The binder covers a largely acidic surface on an esterase/lipase family protein from Heyndrickxia ginsengihumi: a glutamate-rich helix with a few exposed nonpolar side chains, and the strand and loop beside it. The binder is a nanobody, numbered sequentially rather than by an antibody scheme.

Target sequence: MFLEEGVTIKVILIHGFNKTSKDMWTLENNLKQFGYECFSPDFELTYKEIEHSTAVLEEILEEMDTFHLKTDEKVHLIGHSTGGLVIRKLIANSKYVHKIGRLF

Starting nanobody: QVQLQESGGGLVQAGGSLRLSCAASGSFSHILVDDWDRQAPGKQRELVATIFRRGRTMYADSVKGRFTISRDNAKNTVYLQMNSLKPEDTAVYYCNALIVFPDGSMATYWGQGTQVTVSS

All structures and outcomes here are computed predictions, not measurements, and real binding may differ. Each variant is built on the current lead, initially the starting nanobody, and its changes carry forward only if it takes the lead.

## Variant 1

Problem: Binder Asp35 forms a salt bridge with target Lys48 and hydrogen-bonds to target His52, while Arg53 grazes target Glu59. How does Asp35Ser + Arg53His fare?

Solution: It matches the starting design in silico and is not kept. Both new residues make only faint contact. A new salt bridge from binder Arg45 to target Glu44 may offset the loss.

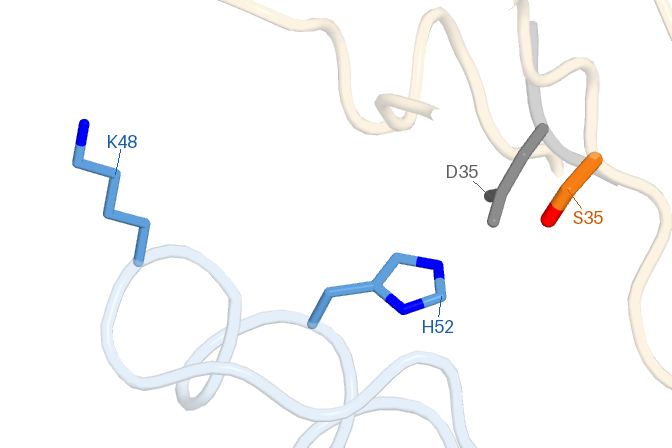
Asp35Ser, with the old side chain gray, the new one orange, and target Lys48 and His52 blue. Here and below, any dashes link polar atoms that lie close in one sampled model; only those that persist from model to model count as bonds in the text.

## Variant 2

Problem: In CDR3, Val100 grazes target Glu63, Thr108 hydrogen-bonds to target Asp42's backbone, and Ser105 and Ala107 lack stable contacts. What does Val100Ile + Ser105Ala + Ala107Pro + Thr108Val do?

Solution: It outperforms the start in silico and becomes the current lead. Ile100 rests against target Glu63, and Val108 against target Asp42 and Glu44. Binder Met106 gains packing with target Phe39 and a backbone bond to Asp42, suggesting a better-seated loop.

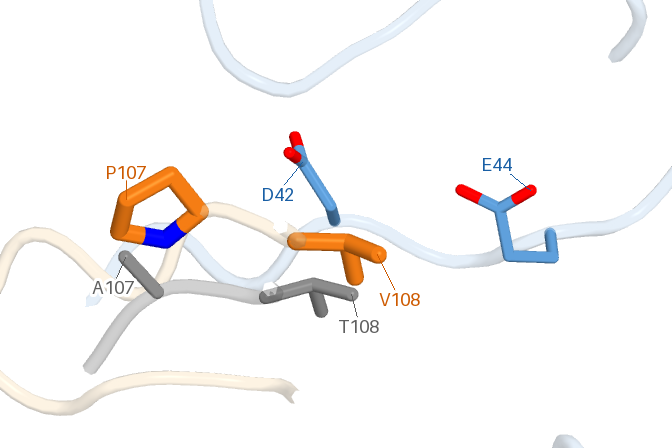
Thr108Val and Ala107Pro beside target Asp42 and Glu44.

## Variant 3

Problem: Binder Arg53 lightly touches target Glu63, and Leu98 brushes target Asp42 and Val56. What follows from Arg53Thr + Leu98Ser?

Solution: The pair underperforms in silico. Ser98 makes no lasting contact, and binder His30 and Met106 lose some packing. Leucine's bulk may support the interface, though neither change is tested alone.

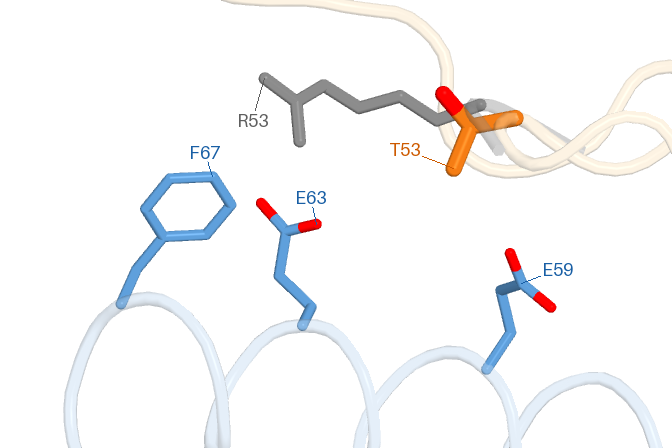
Arg53Thr near target Glu59, Glu63 and Phe67.

## Variant 4

Problem: Binder Arg53 grazes target Glu63, and Val108 lies against target Asp42 and Glu44. How does Arg53Lys + Val108Thr compare?

Solution: It ties in silico, so the current lead stays. Lys53 forms a salt bridge with target Glu63, while Thr108 keeps the backbone bond to target Asp42 but loses the packing. Gain and loss may cancel.

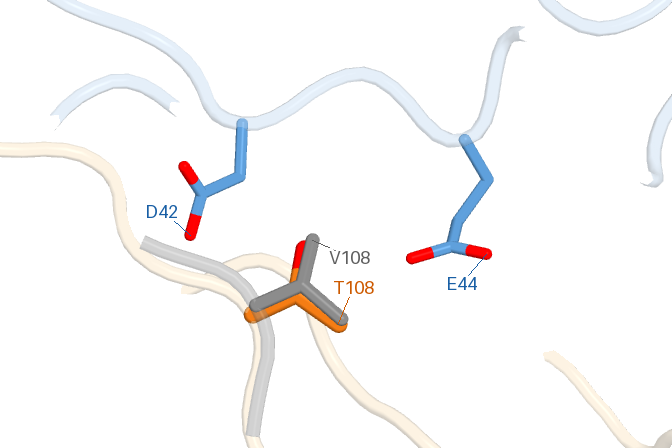
Val108Thr beside target Asp42 and Glu44.

## Variant 5

Problem: Binder Arg56 pairs with target Glu58, Asn96 hydrogen-bonds to target Lys48, and Arg53 and Leu98 hardly touch the target. What about Arg53Thr + Arg56Lys + Asn96Gln + Leu98Ile?

Solution: In silico, this set underperforms. Lys56 loses the salt bridge, Gln96 keeps the hydrogen bond, and Ile98 meets target Val56. These contacts do not identify a cause.

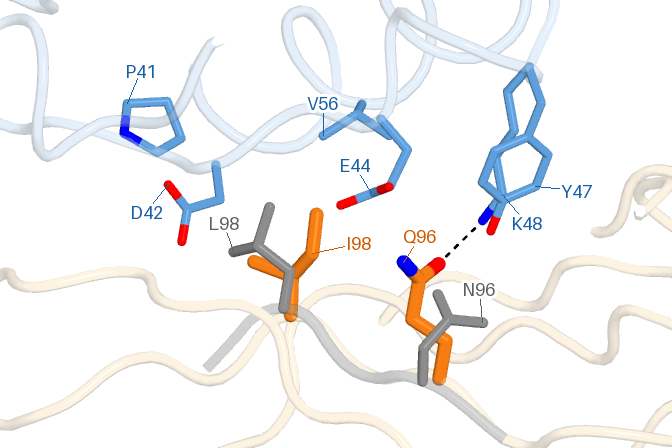
Asn96Gln and Leu98Ile near target Asp42, Lys48 and Val56.

## Variant 6

Problem: Binder His30 hydrogen-bonds to target Glu63, Thr50 rests on target His52, and Leu98 and Pro107 brush target Asp42. How does His30Lys + Thr50Gln + Leu98Tyr + Pro107Ile fare?

Solution: It underperforms by a wide margin in silico. The nanobody cannot be placed reliably, so no contacts explain the result. Crowding by larger side chains is one possibility.

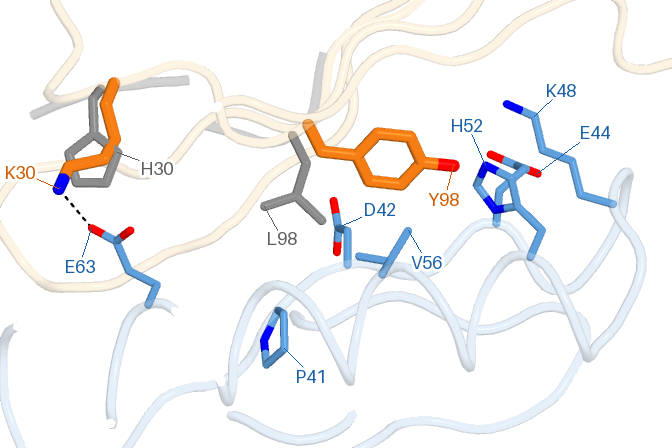
Leu98Tyr and His30Lys, with target residues including Asp42, Val56 and Glu63.

## Variant 7

Problem: Binder Gly104 shares a backbone bond with target Ser40, Val108 contacts target Asp42 and Glu44, and Asp103 and Ala105 make little or no contact. What does Asp103Lys + Gly104Asp + Ala105Gln + Val108Leu do?

Solution: It draws level in silico and is not kept. Asp104 pairs with target Lys32, and Leu108 also reaches target Phe43. Losing the backbone bond and placing a negative charge near target Glu28 may offset these gains.

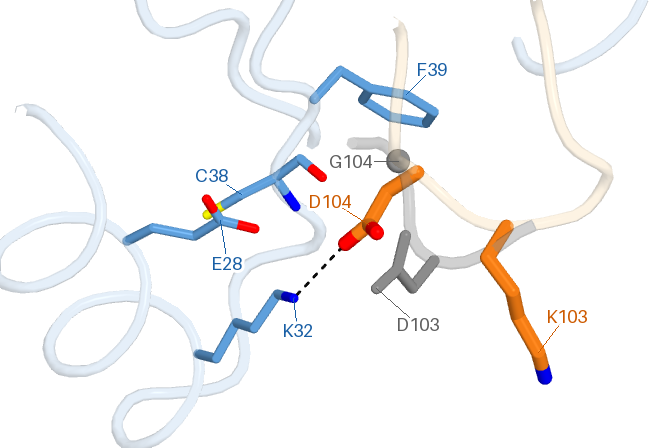
Gly104Asp and Asp103Lys near target Glu28, Lys32, Cys38 and Phe39.

## Variant 8

Problem: In CDR1, Leu32 sits against target Glu59 and Ile60; in CDR3, Asp103 grazes target Lys32 and Cys38. How does Leu32Phe + Asp103Asn compare?

Solution: The variant underperforms in silico. Phe32 additionally reaches target Glu63, but binder His30 stops packing there and Met106 leaves target Phe39. The larger ring may displace its neighbours.

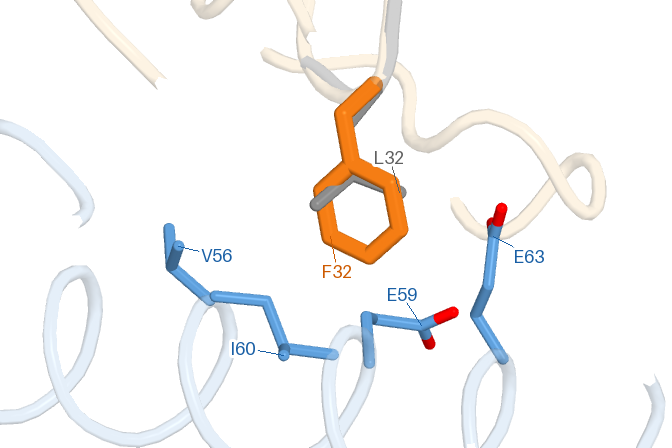
Leu32Phe beside target Val56, Glu59, Ile60 and Glu63.

## Variant 9

Problem: Binder Arg53 only brushes target Glu63, and Ile99 has no stable target contact. What follows from Arg53Asn + Ile99Val?

Solution: This pair outperforms the current lead in silico and replaces it. Binder Asn53 and Arg54 each gain a backbone hydrogen bond to target Glu59, and Leu32 shifts onto target Glu63. Val99 makes no stable contact, so a closer CDR2 fit is a plausible reason.

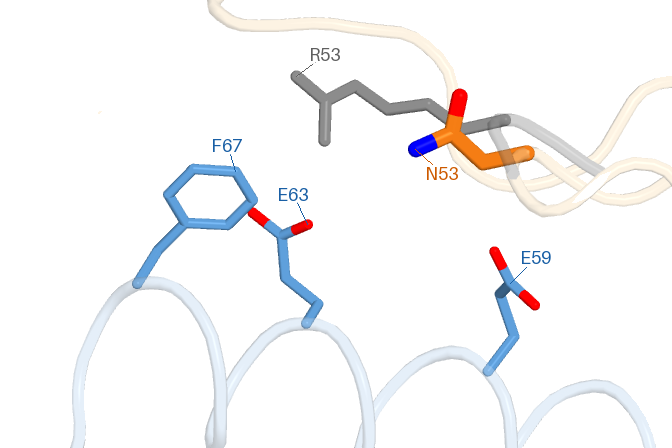
Arg53Asn near target Glu59, Glu63 and Phe67.

## Variant 10

Problem: Binder Val33, Leu98 and Val108 rest against target Val56, Ile60 and Asp42, respectively. What about Val33Ile + Leu98His + Val108His?

Solution: In silico it underperforms heavily. Both histidines hydrogen-bond to target Asp42, but His98 misses target Ile60 and binder Thr50 loses target His52. Bulky polar rings probably fit these sites less well than aliphatic chains.

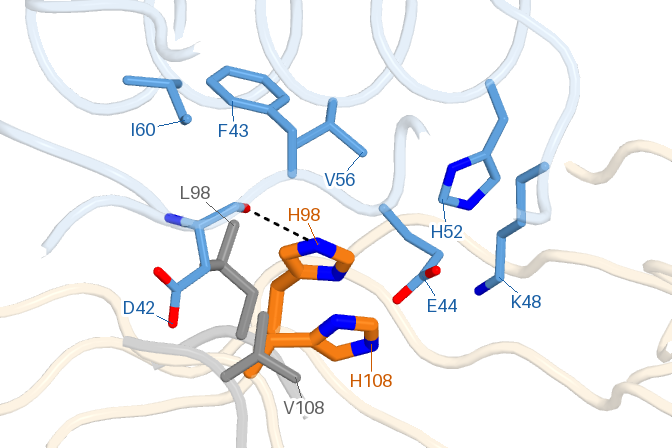
Val108His and Leu98His near target Asp42, Glu44, Val56 and Ile60.

## Variant 11

Problem: Binder Asp34 has no stable target contact, while Arg56 forms a salt bridge with target Glu58. How does Asp34Asn + Arg56Glu fare?

Solution: It outperforms in silico, and both changes carry forward. Neither new residue holds a contact, but binder Arg54 now lies against target Glu58 and bonds to target Ala55's backbone. That shift, or removing Asp34's charge, may outweigh the lost bridge.

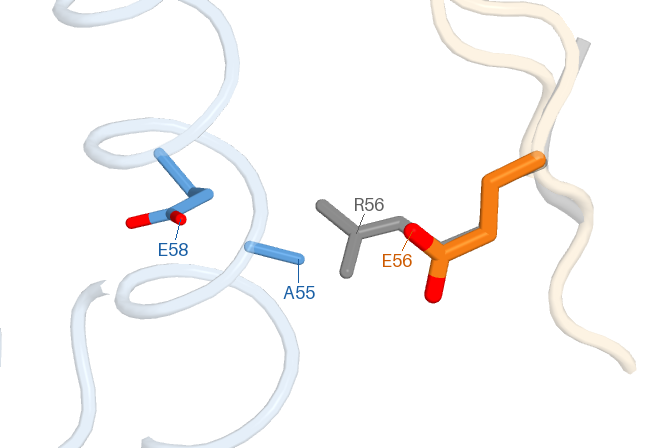
Arg56Glu near target Ala55 and Glu58.

## Variant 12

Problem: Binder His30 hydrogen-bonds to target Glu63 and touches target Phe67, while Ala105 grazes target Ser40. What does His30Arg + Ala105Gln do?

Solution: The result is a tie in silico, leaving the current lead in place. Arg30 forms a salt bridge with Glu63, and Gln105 bonds to target Glu28. Binder Trp110 loses target Glu44, perhaps cancelling the benefit.

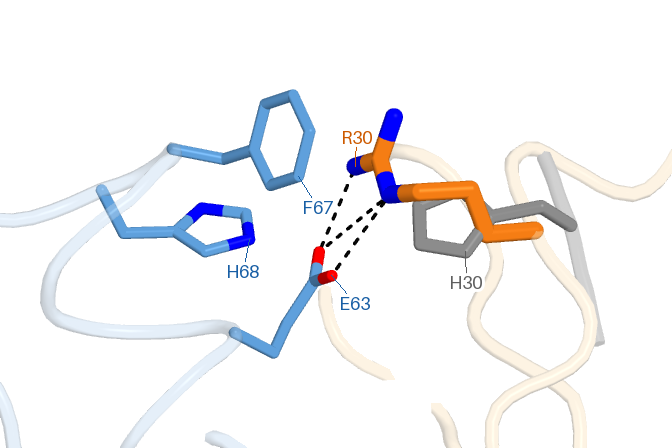
His30Arg beside target Glu63, Phe67 and His68.

## Variant 13

Problem: Binder Met58 touches target His52. Binder Gly104 and Met106 pair with the target strand's backbone, and the methionine covers target Phe39, Pro41 and Ile60. What follows from Met58Glu + Gly104Val + Met106Gly?

Solution: This set greatly underperforms in silico. Val104 and Gly106 lose the backbone pairing, and Glu58 only grazes target Ala55. Glycine has no side chain to cover the nonpolar patch, a likely contributor.

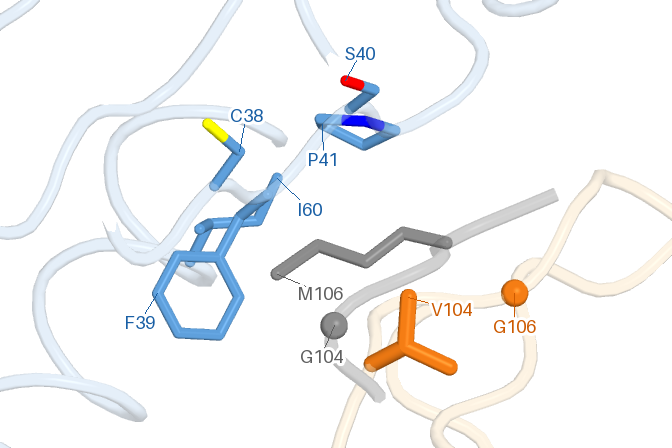
Met106Gly and Gly104Val near target Phe39, Ser40, Pro41 and Ile60.

## Variant 14

Problem: Binder Phe52 spans target Ala55, Val56 and Glu59 on the helix, and Leu98 meets target Ile60. How does Phe52Leu + Leu98Ile compare?

Solution: It underperforms the current lead in silico. Leu52 no longer reaches Val56, and Ile98 loses Ile60. Side-chain shape seems to matter here as well as hydrophobicity.

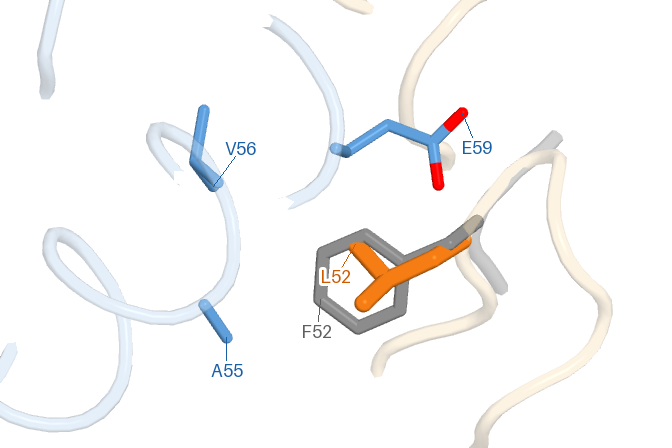
Phe52Leu beside target Ala55, Val56 and Glu59.

## Variant 15

Problem: Binder Phe52 lies on the target helix, Gly104 bonds to target Ser40, and Pro107 brushes target Asp42. What about Phe52Tyr + Gly104Ser + Pro107Tyr?

Solution: In silico, the trio underperforms. Ser104 meets target Phe39 and Tyr107 presses against Asp42, but Tyr52 misses target Val56, Ser104 lacks the backbone bond, and binder Thr50 leaves target His52. The losses appear to dominate.

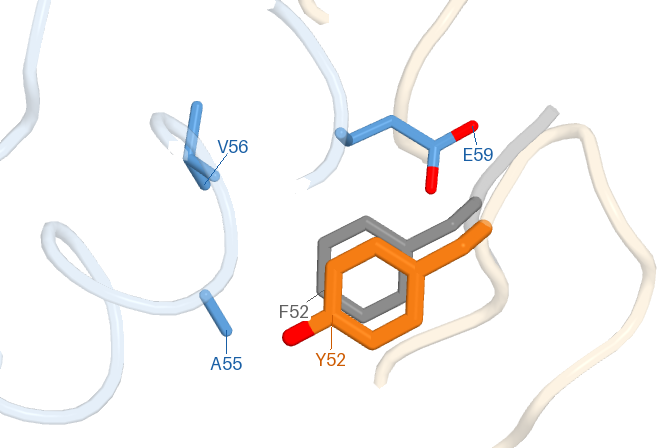
Phe52Tyr beside target Ala55, Val56 and Glu59.

## Variant 16

Problem: Binder Arg54 forms a salt bridge with target Glu59 and bonds to target Ala55's backbone, while Met58 touches target His52. How does Arg54Tyr + Met58His fare?

Solution: It underperforms sharply in silico. Tyr54 hydrogen-bonds to target Thr66 but loses both of those interactions, and His58 holds no contact. A neutral ring is probably a poor substitute for arginine on this acidic helix.

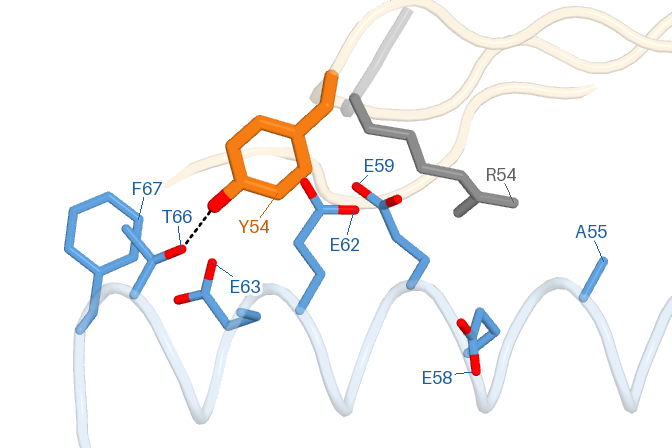
Arg54Tyr near target Ala55, Glu58, Glu59, Glu62 and Thr66.

## Variant 17

Problem: Binder Phe52 covers the target helix, Met106 the strand and Val108 the loop, while Asn96 grazes target Glu44 and Lys48. What does Phe52Ile + Asn96His + Met106Gln + Val108His do?

Solution: The combination underperforms severely in silico, with no reliable placement from which to read contacts. Altering three nonpolar contact residues together may remove too much packing.

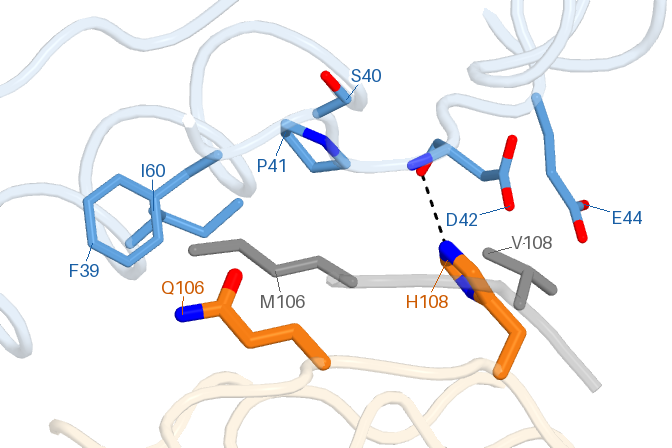
Met106Gln and Val108His, with target residues including Phe39, Asp42 and Ile60.

## Variant 18

Problem: Binder Asn96 skims target Glu44 and Lys48, Ile100 rests on target Glu63, and Val108 on target Asp42. What follows from Asn96Ser + Ile100Leu + Val108Ile?

Solution: Outperforming in silico, it becomes the current lead. Ile108 extends the packing to Glu44, Leu100 stays on Glu63, and Ser96 has no stable contact. Isoleucine's reach may help, but some contacts elsewhere are lost and no change is isolated.

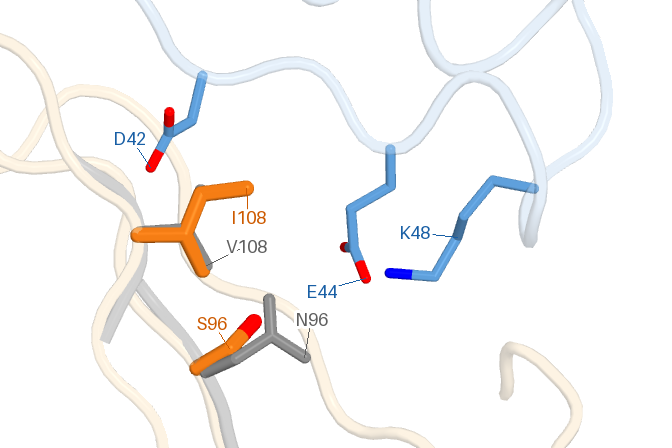
Val108Ile and Asn96Ser near target Asp42, Glu44 and Lys48.

## Variant 19

Problem: Binder Thr50 lies against target His52, and Leu100 against target Glu63. How does Thr50Val + Leu100Asp compare?

Solution: It underperforms by a large margin in silico. Val50 keeps the packing, while Asp100 bonds to target His68 but sits next to the negatively charged Glu63. Repulsion is a likely cause.

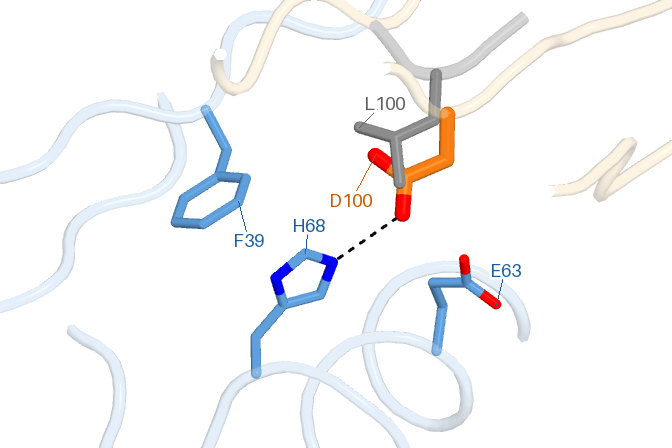
Leu100Asp near target Phe39, Glu63 and His68.

## What this target wants

The best design is variant 18, which far outperforms the start in silico and has a confidently predicted interface. It carries Asp34Asn + Arg53Asn + Arg56Glu + Asn96Ser + Ile99Val + Val100Leu + Ser105Ala + Ala107Pro + Thr108Ile.

Final nanobody: QVQLQESGGGLVQAGGSLRLSCAASGSFSHILVNDWDRQAPGKQRELVATIFNRGETMYADSVKGRFTISRDNAKNTVYLQMNSLKPEDTAVYYCSALVLFPDGAMPIYWGQGTQVTVSS

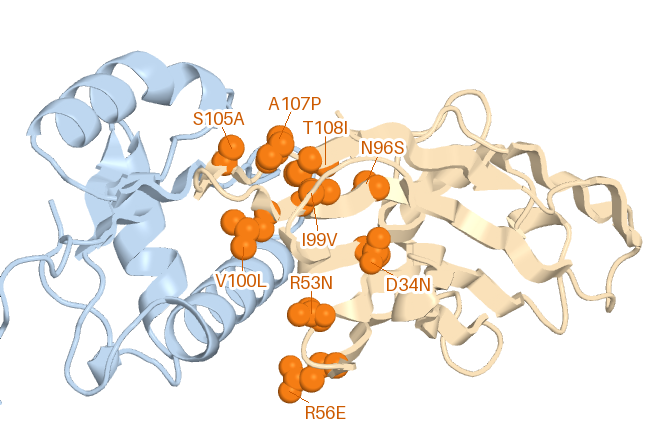
The final complex, with the target pale blue, the binder pale orange, and side chains that differ from the start as orange spheres.

Every variant combines changes, so preferences at single positions are inferences. Along the target strand and loop, the predictions favor backbone pairing through binder Gly104 and Met106, with methionine covering target Phe39, Pro41 and Ile60, and an aliphatic residue at binder position 108 against target Asp42 and Glu44.

On the helix, they favor binder Phe52 and Val33 over target Val56, Arg54 paired with target Glu59, and histidine or arginine at binder position 30 plus an aliphatic residue at 100 against target Glu63. They also favor keeping binder Leu98, since every variant replacing it underperforms. The final design retains salt bridges from binder Asp35 and Asp37 to target Lys48, and packing from Thr50 to target His52.

The predictions disfavor a negative charge at binder position 100, removing Met106 or Arg54, reshaping Phe52, and rings at positions 32, 98 or 108. Extra salt bridges alone are a poor guide to predicted binding, even on this acidic surface: nonpolar fit and backbone hydrogen bonds appear to count for more.